# Nanobody variants against a Bacteroidia Stress responsive A/B Barrel Domain

Target sequence: MIKHVVLFKFKKELEESARTKKLSELKQALDDLKNHIPELISIETGINANPQESYDLSLISEFKGWDELKAYVVHPEHQKVAVIIRKMLDERACVDYEV

Starting nanobody (VHH), numbered sequentially like the target: EVQLLESGGGEVQPGGSLRLSCAASGFTFSTFFMSWYRQAPGKQREWVSTITTRGIIMYAESVKGRFTISRDNAKNTLYLQMSSLRAEDTAVYYCAAVDMEKLDINDDLRPLEYYWGQGTLVTVKP

Predicted starting complex, target first:
């Protein structure tokens, strides 16, 4: 089993209300990926609630193995979300570990 | 050089079947993810199906249960068996390939680099 854990920090060029709306839409889009991608065993996204922290969104996902993670990465539904994220992304951190 | 050559297109009645082939050369076929895409007149190219190097198969919802993707690594050939064809399946069908040795799973936001064939036309008569 593989855990894929990602933290996103987004550009601050958006107004606060637009940023909040965009984060909520992105959370929904990521959470919905499990409905399209069988290789995605579980996915949980979280919007940062601590104003002292600088990262905006977490993604915790689980796969049967490395091949399933690769299938997820190339899946067109994931790629649609990836395009959106890439346009607004400032920093990204990731850890992949076996469980 | 990477070359992908589709064949097997043609005219078919609604409910009919066709088998598309894509002959590949110029790369190590077994290390690439292989896909079918299609483009109907006046529409954007849309994904149909993907088969991974390890045999994981993915389908667009619109073709699930009607289309079967397969690959023969010994013949460097990708197939699409289409059945229960409908008018909305009329399109130019494209073979596509992605080099998975160049995929960085830690940078899953990077755009995929595809190689494309020239396409083969499938027409489902009204």
């Amino acid at each position: 089993m593989i855990k894929h854990v990602v933290l996103f920090k987004f550009k601050k060029e958006l107004e606060e209300s637009a940023r909040t709306k965009k984060l909520s839409e992105l959370k929904q889009a990521l959470d919905d990926l499990k409905n399209h991608i069988p290789e995605l065993i579980s996915i949980e996204t979280g919007i940062n609630a601590n104003p002292q922290e600088s990262y905006d969104l977490s993604l915790i996902s689980e796969f049967k193995g490395w091949d399933e993670l690769k299938a997820y990465v190339v899946h067109p539904e994931h790629q649609k979300v990836a395009v959106i994220i890439r346009k607004m992304l400032d920093e990204r951190a990731c850890v992949d570990y076996e469980v | 050089e990477v070359q992908l050559l589709e064949s097997g297109g043609g005219e078919v009645q609604p409910g009919g079947s066709l088998r598309l082939s894509c002959a590949a050369s110029g790369f190590t076929f077994s290390t690439f993810f292989m896909s079918w895409y299609r483009q109907a007149p006046g529409k954007q190219r849309e994904w149909v199906s993907t088969i991974t190097t390890r045999g994981i198969i993915m389908y667009a919802e619109s073709v699930k249960g009607r289309f079967t993707i397969s690959r023969d690594n010994a013949k460097n050939t990708l197939y699409l068996q289409m059945s229960s064809l409908r008018a909305e399946d009329t399109a130019v069908y494209y073979c596509a390939a992605v080099d998975m040795e160049k995929l960085d799973i830690n940078d899953d936001l990077r755009p995929l680099e595809y190689y494309w064939g020239q396409g083969t036309l499938v027409t489902v008569k009204p």

Every structure and binding outcome below came from prediction, and nothing was measured.

## CDR2 and the contacts around target Val74

Round 1 mutated binder isoleucine 56 to arginine and methionine 58 to leucine, and scored far below the starting design, which remained the baseline. Ile56 had rested against target Glu39, Asp67, Glu68 and Ala71, and Met58 against target His75. Arginine might seem suited to these acidic neighbours, but the variant had no reliable pose to interpret.

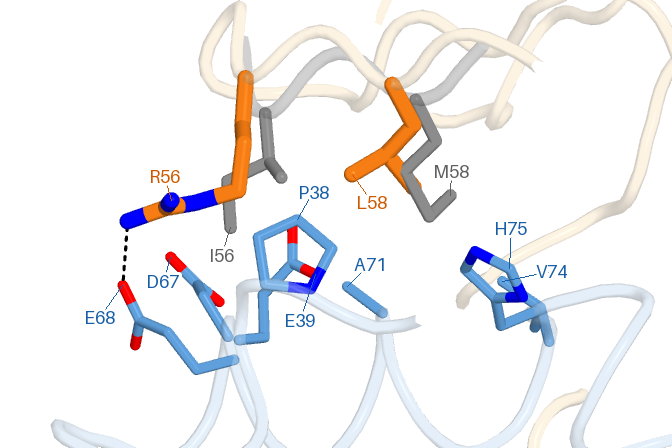
Isoleucine 56 to arginine and methionine 58 to leucine near target Glu39, Glu68 and His75, with old side chains gray, new ones orange and target residues blue. In every panel, a dashed line is a polar contact in that particular model; the discussion ignores those that don't recur across predictions.

Round 2 changed methionine 58 to valine and aspartate 108 to asparagine, and predicted affinity decreased. The pair shortened the side chain touching target His75 and removed the CDR3 charge that had paired with target Arg92. The pose was uncertain, and the two effects could not be separated.

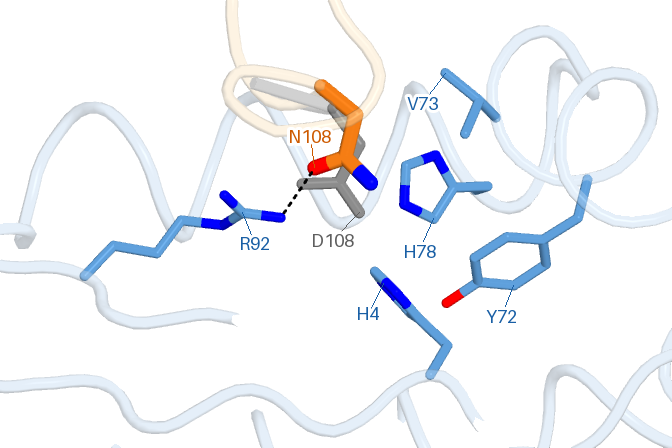
Aspartate 108 to asparagine near target His4, His78 and Arg92.

In round 3, phenylalanine 33 to tyrosine with asparagine 106 to serine was predicted to be tolerated, scoring level with the baseline. The CDR1 ring still met target Val74, though no longer Lys70. Ser106 preserved the backbone hydrogen bond to target Arg92. Neither mutation was carried forward.

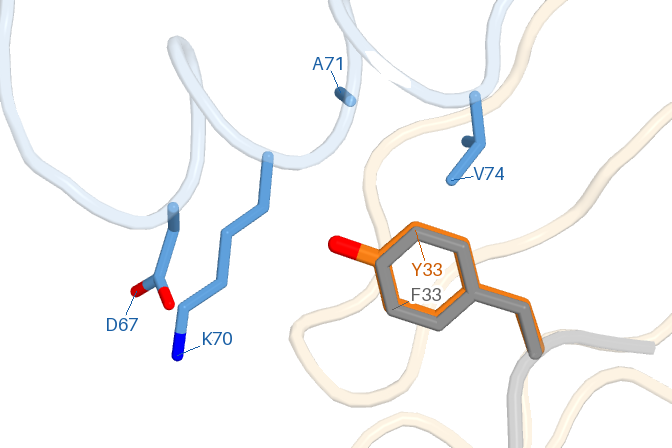
Phenylalanine 33 to tyrosine near target Lys70 and Val74.

Round 4 combined isoleucine 56 to glutamine with leucine 112 to phenylalanine and scored below the baseline. It made a CDR2 packing residue polar and enlarged the CDR3 side chain lying against target Val74 and Gln79. Either could have disturbed the fit, but no dependable pose emerged.

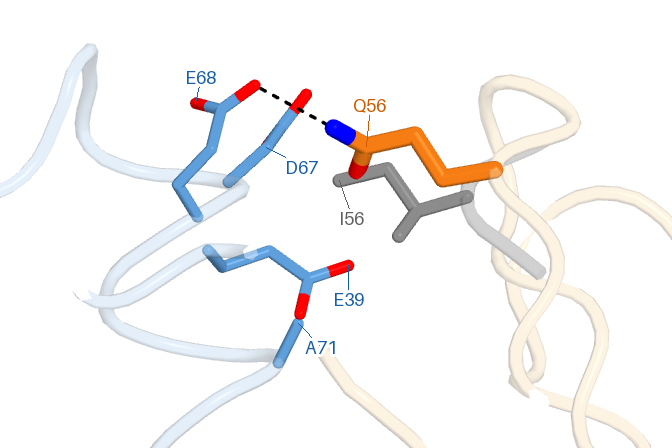
Isoleucine 56 to glutamine near target Glu39, Asp67, Glu68 and Ala71.

## CDR3 near target Arg92

Round 5 mutated aspartate 108 to isoleucine alone, and predicted affinity increased. Asp108 had formed a salt bridge with target Arg92, hydrogen-bonded to His4 and touched Val73 and His78. Ile108 instead settled against target Ala82 and Ile85, with a backbone hydrogen bond to Arg86. Binder Leu109 gave up Ala82 and Ile85 to lie against Arg86. Nonpolar packing on this helix apparently outweighed the lost polar bonds, perhaps because burying a charge is costly. This variant became the baseline.

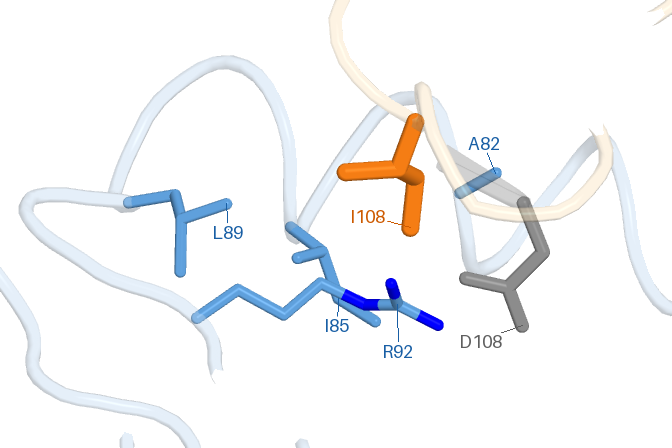
Aspartate 108 to isoleucine near target Ala82, Ile85 and Arg92, with the old binder overlaid on the new pose.

## The helical surface from target Asp67 to Gln79

In round 6, threonine 52 to asparagine with arginine 54 to glutamate was predicted to be severely damaging. Thr52 had only grazed target Ala71, whereas Arg54 had formed a salt bridge with target Asp67. Repulsion between Glu54 and Asp67 was a plausible cause, although no reliable pose supported it.

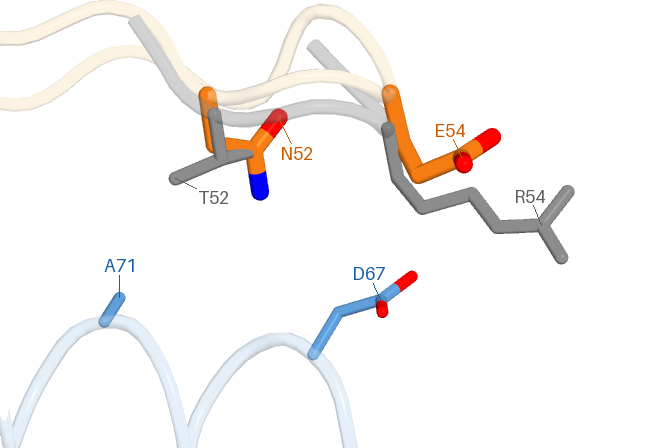
Threonine 52 to asparagine and arginine 54 to glutamate near target Asp67 and Ala71.

Round 7 changed leucine 112 to asparagine and tyrosine 114 to phenylalanine, and predicted affinity decreased. Tyr114 had been at the fringe of target Val74, while Leu112 had packed against Val74 and Gln79. That made the leucine the likelier loss, but the pose was unresolved.

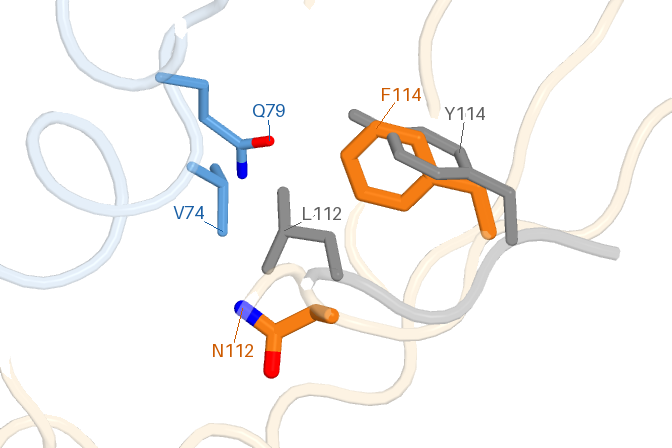
Leucine 112 to asparagine and tyrosine 114 to phenylalanine near target Val74 and Gln79.

Round 8, arginine 54 to asparagine with leucine 112 to glutamine, scored below the baseline. A hydrogen bond replaced the salt bridge to target Asp67, and Gln112 lost target Gln79 and scarcely reached Val74. Binder Met100 also left Val74, and Leu109 lost its backbone bond to target Arg86. New packing by binder Leu103 and Ile108 apparently did not compensate.

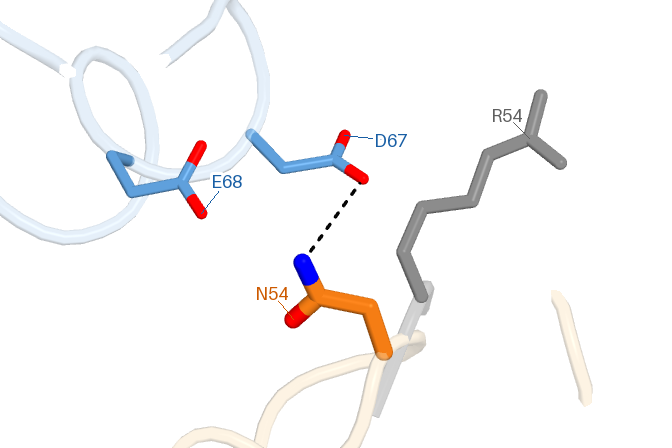
Arginine 54 to asparagine near target Asp67 and Glu68.

Round 9 paired phenylalanine 33 to tyrosine with leucine 103 to phenylalanine and was predicted to be advantageous. Leu103 had only brushed target Val73 and Val74, whereas Phe103 packed against both. Tyr33 kept Val74 but lost Lys70. The larger side chain at 103 may have covered the nonpolar valines better, though its effect was not isolated. Both mutations entered the baseline.

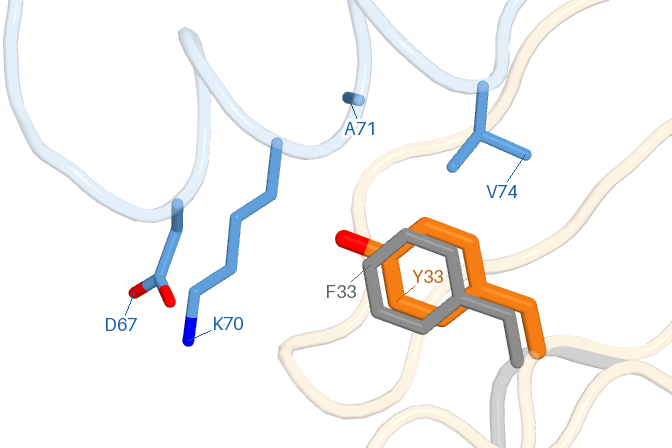
Phenylalanine 33 to tyrosine beside target Lys70, Ala71 and Val74.

## CDR2 near target Glu39 and Asp67

Round 10 mutated arginine 54 to lysine and methionine 58 to asparagine, and scored above the baseline. Lys54 stayed against target Asp67 without the salt bridge. Asn58 lost methionine's contact with target Ala71, retained His75 and added a hydrogen bond to Glu39. A compact amide may have suited these polar loop residues, but the gain belonged to the pair, and both were kept.

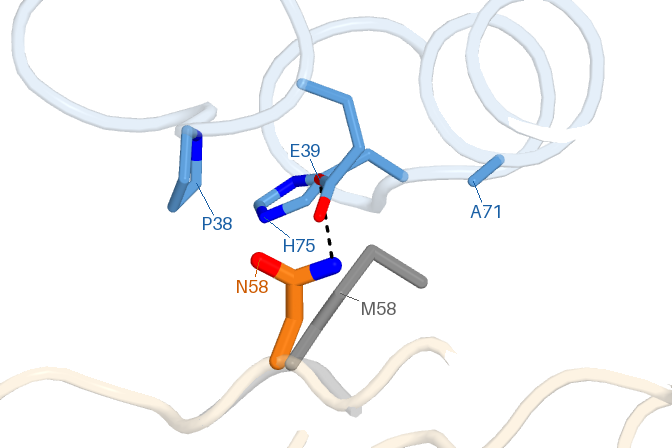
Methionine 58 to asparagine near target Glu39, Ala71 and His75.

With isoleucine 56 to arginine and asparagine 58 to valine in round 11, predicted affinity decreased sharply. Valine could not reproduce the side-chain hydrogen bond to target Glu39, and arginine replaced a compact packing group with a long, charged one. As in round 1, no trustworthy pose was obtained.

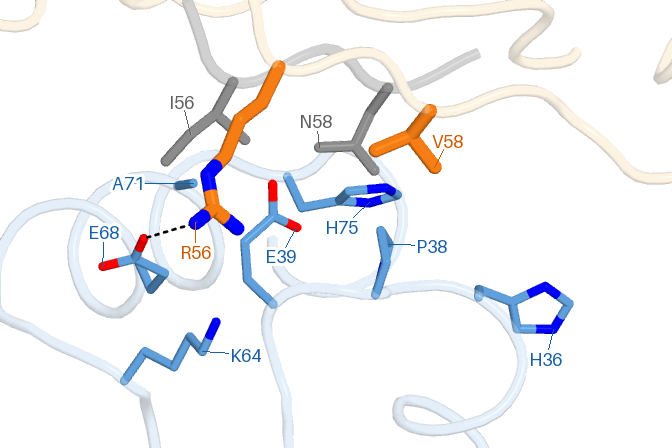
Isoleucine 56 to arginine and asparagine 58 to valine near target Glu39, Glu68 and His75.

Round 12 changed threonine 52 to aspartate and methionine 100 to phenylalanine, and scored far below the baseline. Thr52 had sat beside target Ala71, and Met100 against Val74. An added negative charge near the acidic patch or a rigid ring replacing flexible methionine could have been responsible; the uncertain pose left this open.

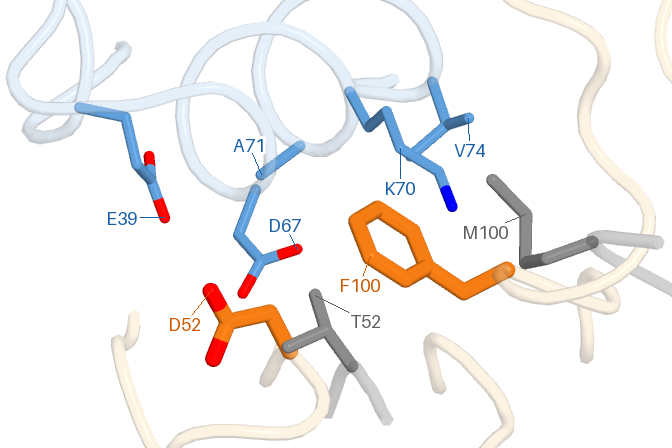
Threonine 52 to aspartate and methionine 100 to phenylalanine near target Asp67, Ala71 and Val74.

## CDR3 at target Arg92 and Gln79

Round 13 tested asparagine 106 to serine alone, and predicted affinity was essentially unchanged. The backbone hydrogen bond to target Arg92 persisted, consistent with a contact that depended little on the side chain. The baseline retained Asn106.

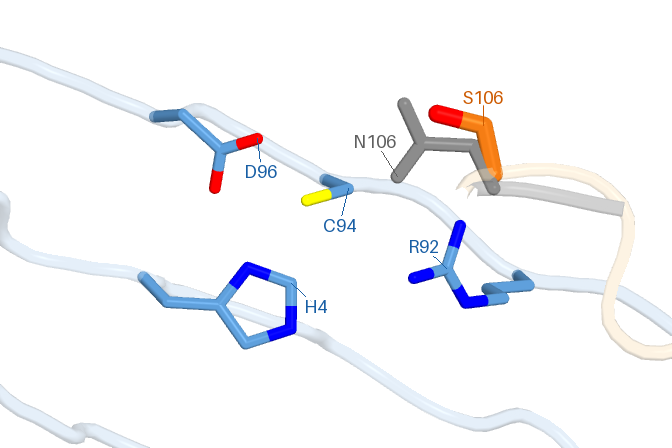
Asparagine 106 to serine near target Arg92, Cys94 and Asp96.

Leucine 112 to asparagine, tested alone in round 14, was predicted to be highly damaging. Leu112 had lain against target Val74 and Gln79, and the mutant could not be placed reliably. Designs carrying glutamine or phenylalanine here had also scored below their baselines, albeit with second mutations, suggesting that both leucine's hydrophobicity and its shape mattered.

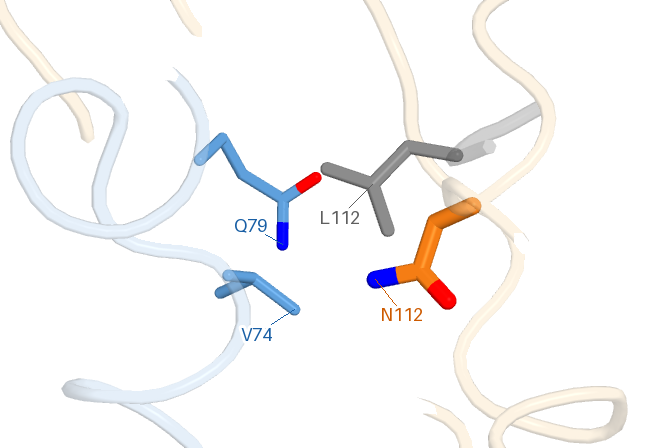
Leucine 112 to asparagine near target Val74 and Gln79.

## Target His75 and the preceding helix

Round 15 mutated asparagine 58 to tyrosine, and the variant scored far below the baseline. Tyr58 still hydrogen-bonded to target Glu39 and touched His75, and it also reached Pro38. However, the pose shifted: binder Ile56 lost target Glu39 and Tyr33 lost a contact with Lys70, although Lys54 gained a salt bridge to Asp67. The bulky ring may have forced a poorer overall fit, but the contacts alone did not explain so large a drop.

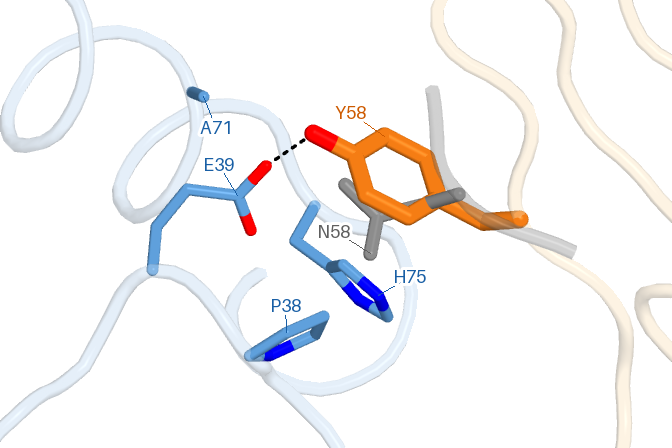
Asparagine 58 to tyrosine near target Pro38, Glu39 and His75.

Round 16 changed valine 98 to leucine and isoleucine 105 to valine, and predicted affinity increased. Val98 had made no consistent contact, whereas the longer Leu98 reached target Val74. The smaller Val105 preserved packing against target Leu69, Lys70 and Val73. Hydrogen bonds also appeared from binder Tyr33 to the target Ala71 backbone and from Asn106 to target Arg92. Together the mutations may have seated the loops more closely, and both were kept.

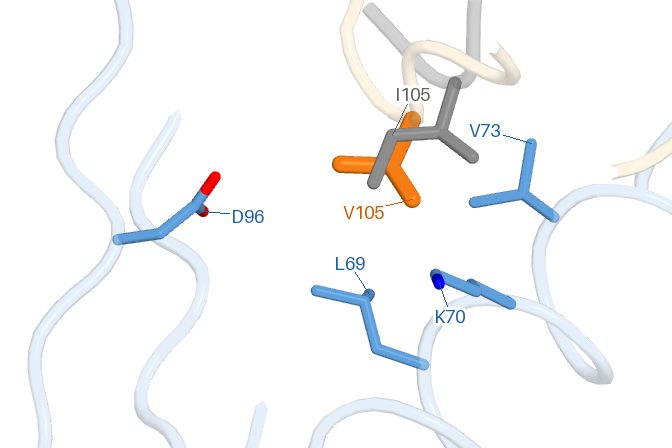
Isoleucine 105 to valine near target Leu69, Lys70 and Val73.

## The whole interface

The round 16 variant was the best overall and scored far above the start. It differed by Tyr33, Lys54, Asn58, Leu98, Phe103, Val105 and Ile108, and its interface was modelled with confidence.

Final sequence: EVQLLESGGGEVQPGGSLRLSCAASGFTFSTFYMSWYRQAPGKQREWVSTITTKGIINYAESVKGRFTISRDNAKNTLYLQMSSLRAEDTAVYYCAALDMEKFDVNDILRPLEYYWGQGTLVTVKP

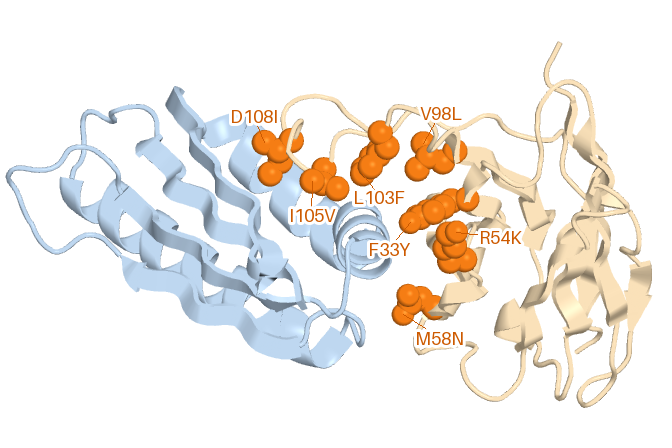
The final complex, with the target pale blue, the binder pale orange and side chains that differ from the start as orange spheres.

The predictions favored a binder that covered target Val73 and Val74 with nonpolar and aromatic side chains, here Tyr33, Leu98, Met100, Phe103, Val105 and especially Leu112. They also favored isoleucine at 108 against target Ala82 and Ile85, even at the price of a salt bridge. Position 106 accepted either asparagine or serine beside target Arg92. In CDR2, the preferred combination was a basic residue at 54 facing target Asp67, isoleucine at 56 and a small hydrogen-bond donor at 58 facing target Glu39, with framework Trp47 against target His75 and Pro76.

The clearest mutations to avoid were asparagine at 112 and tyrosine at 58. On the weaker evidence of paired mutations, the predictions also disfavored acidic residues at 52 or 54 and arginine or glutamine at 56.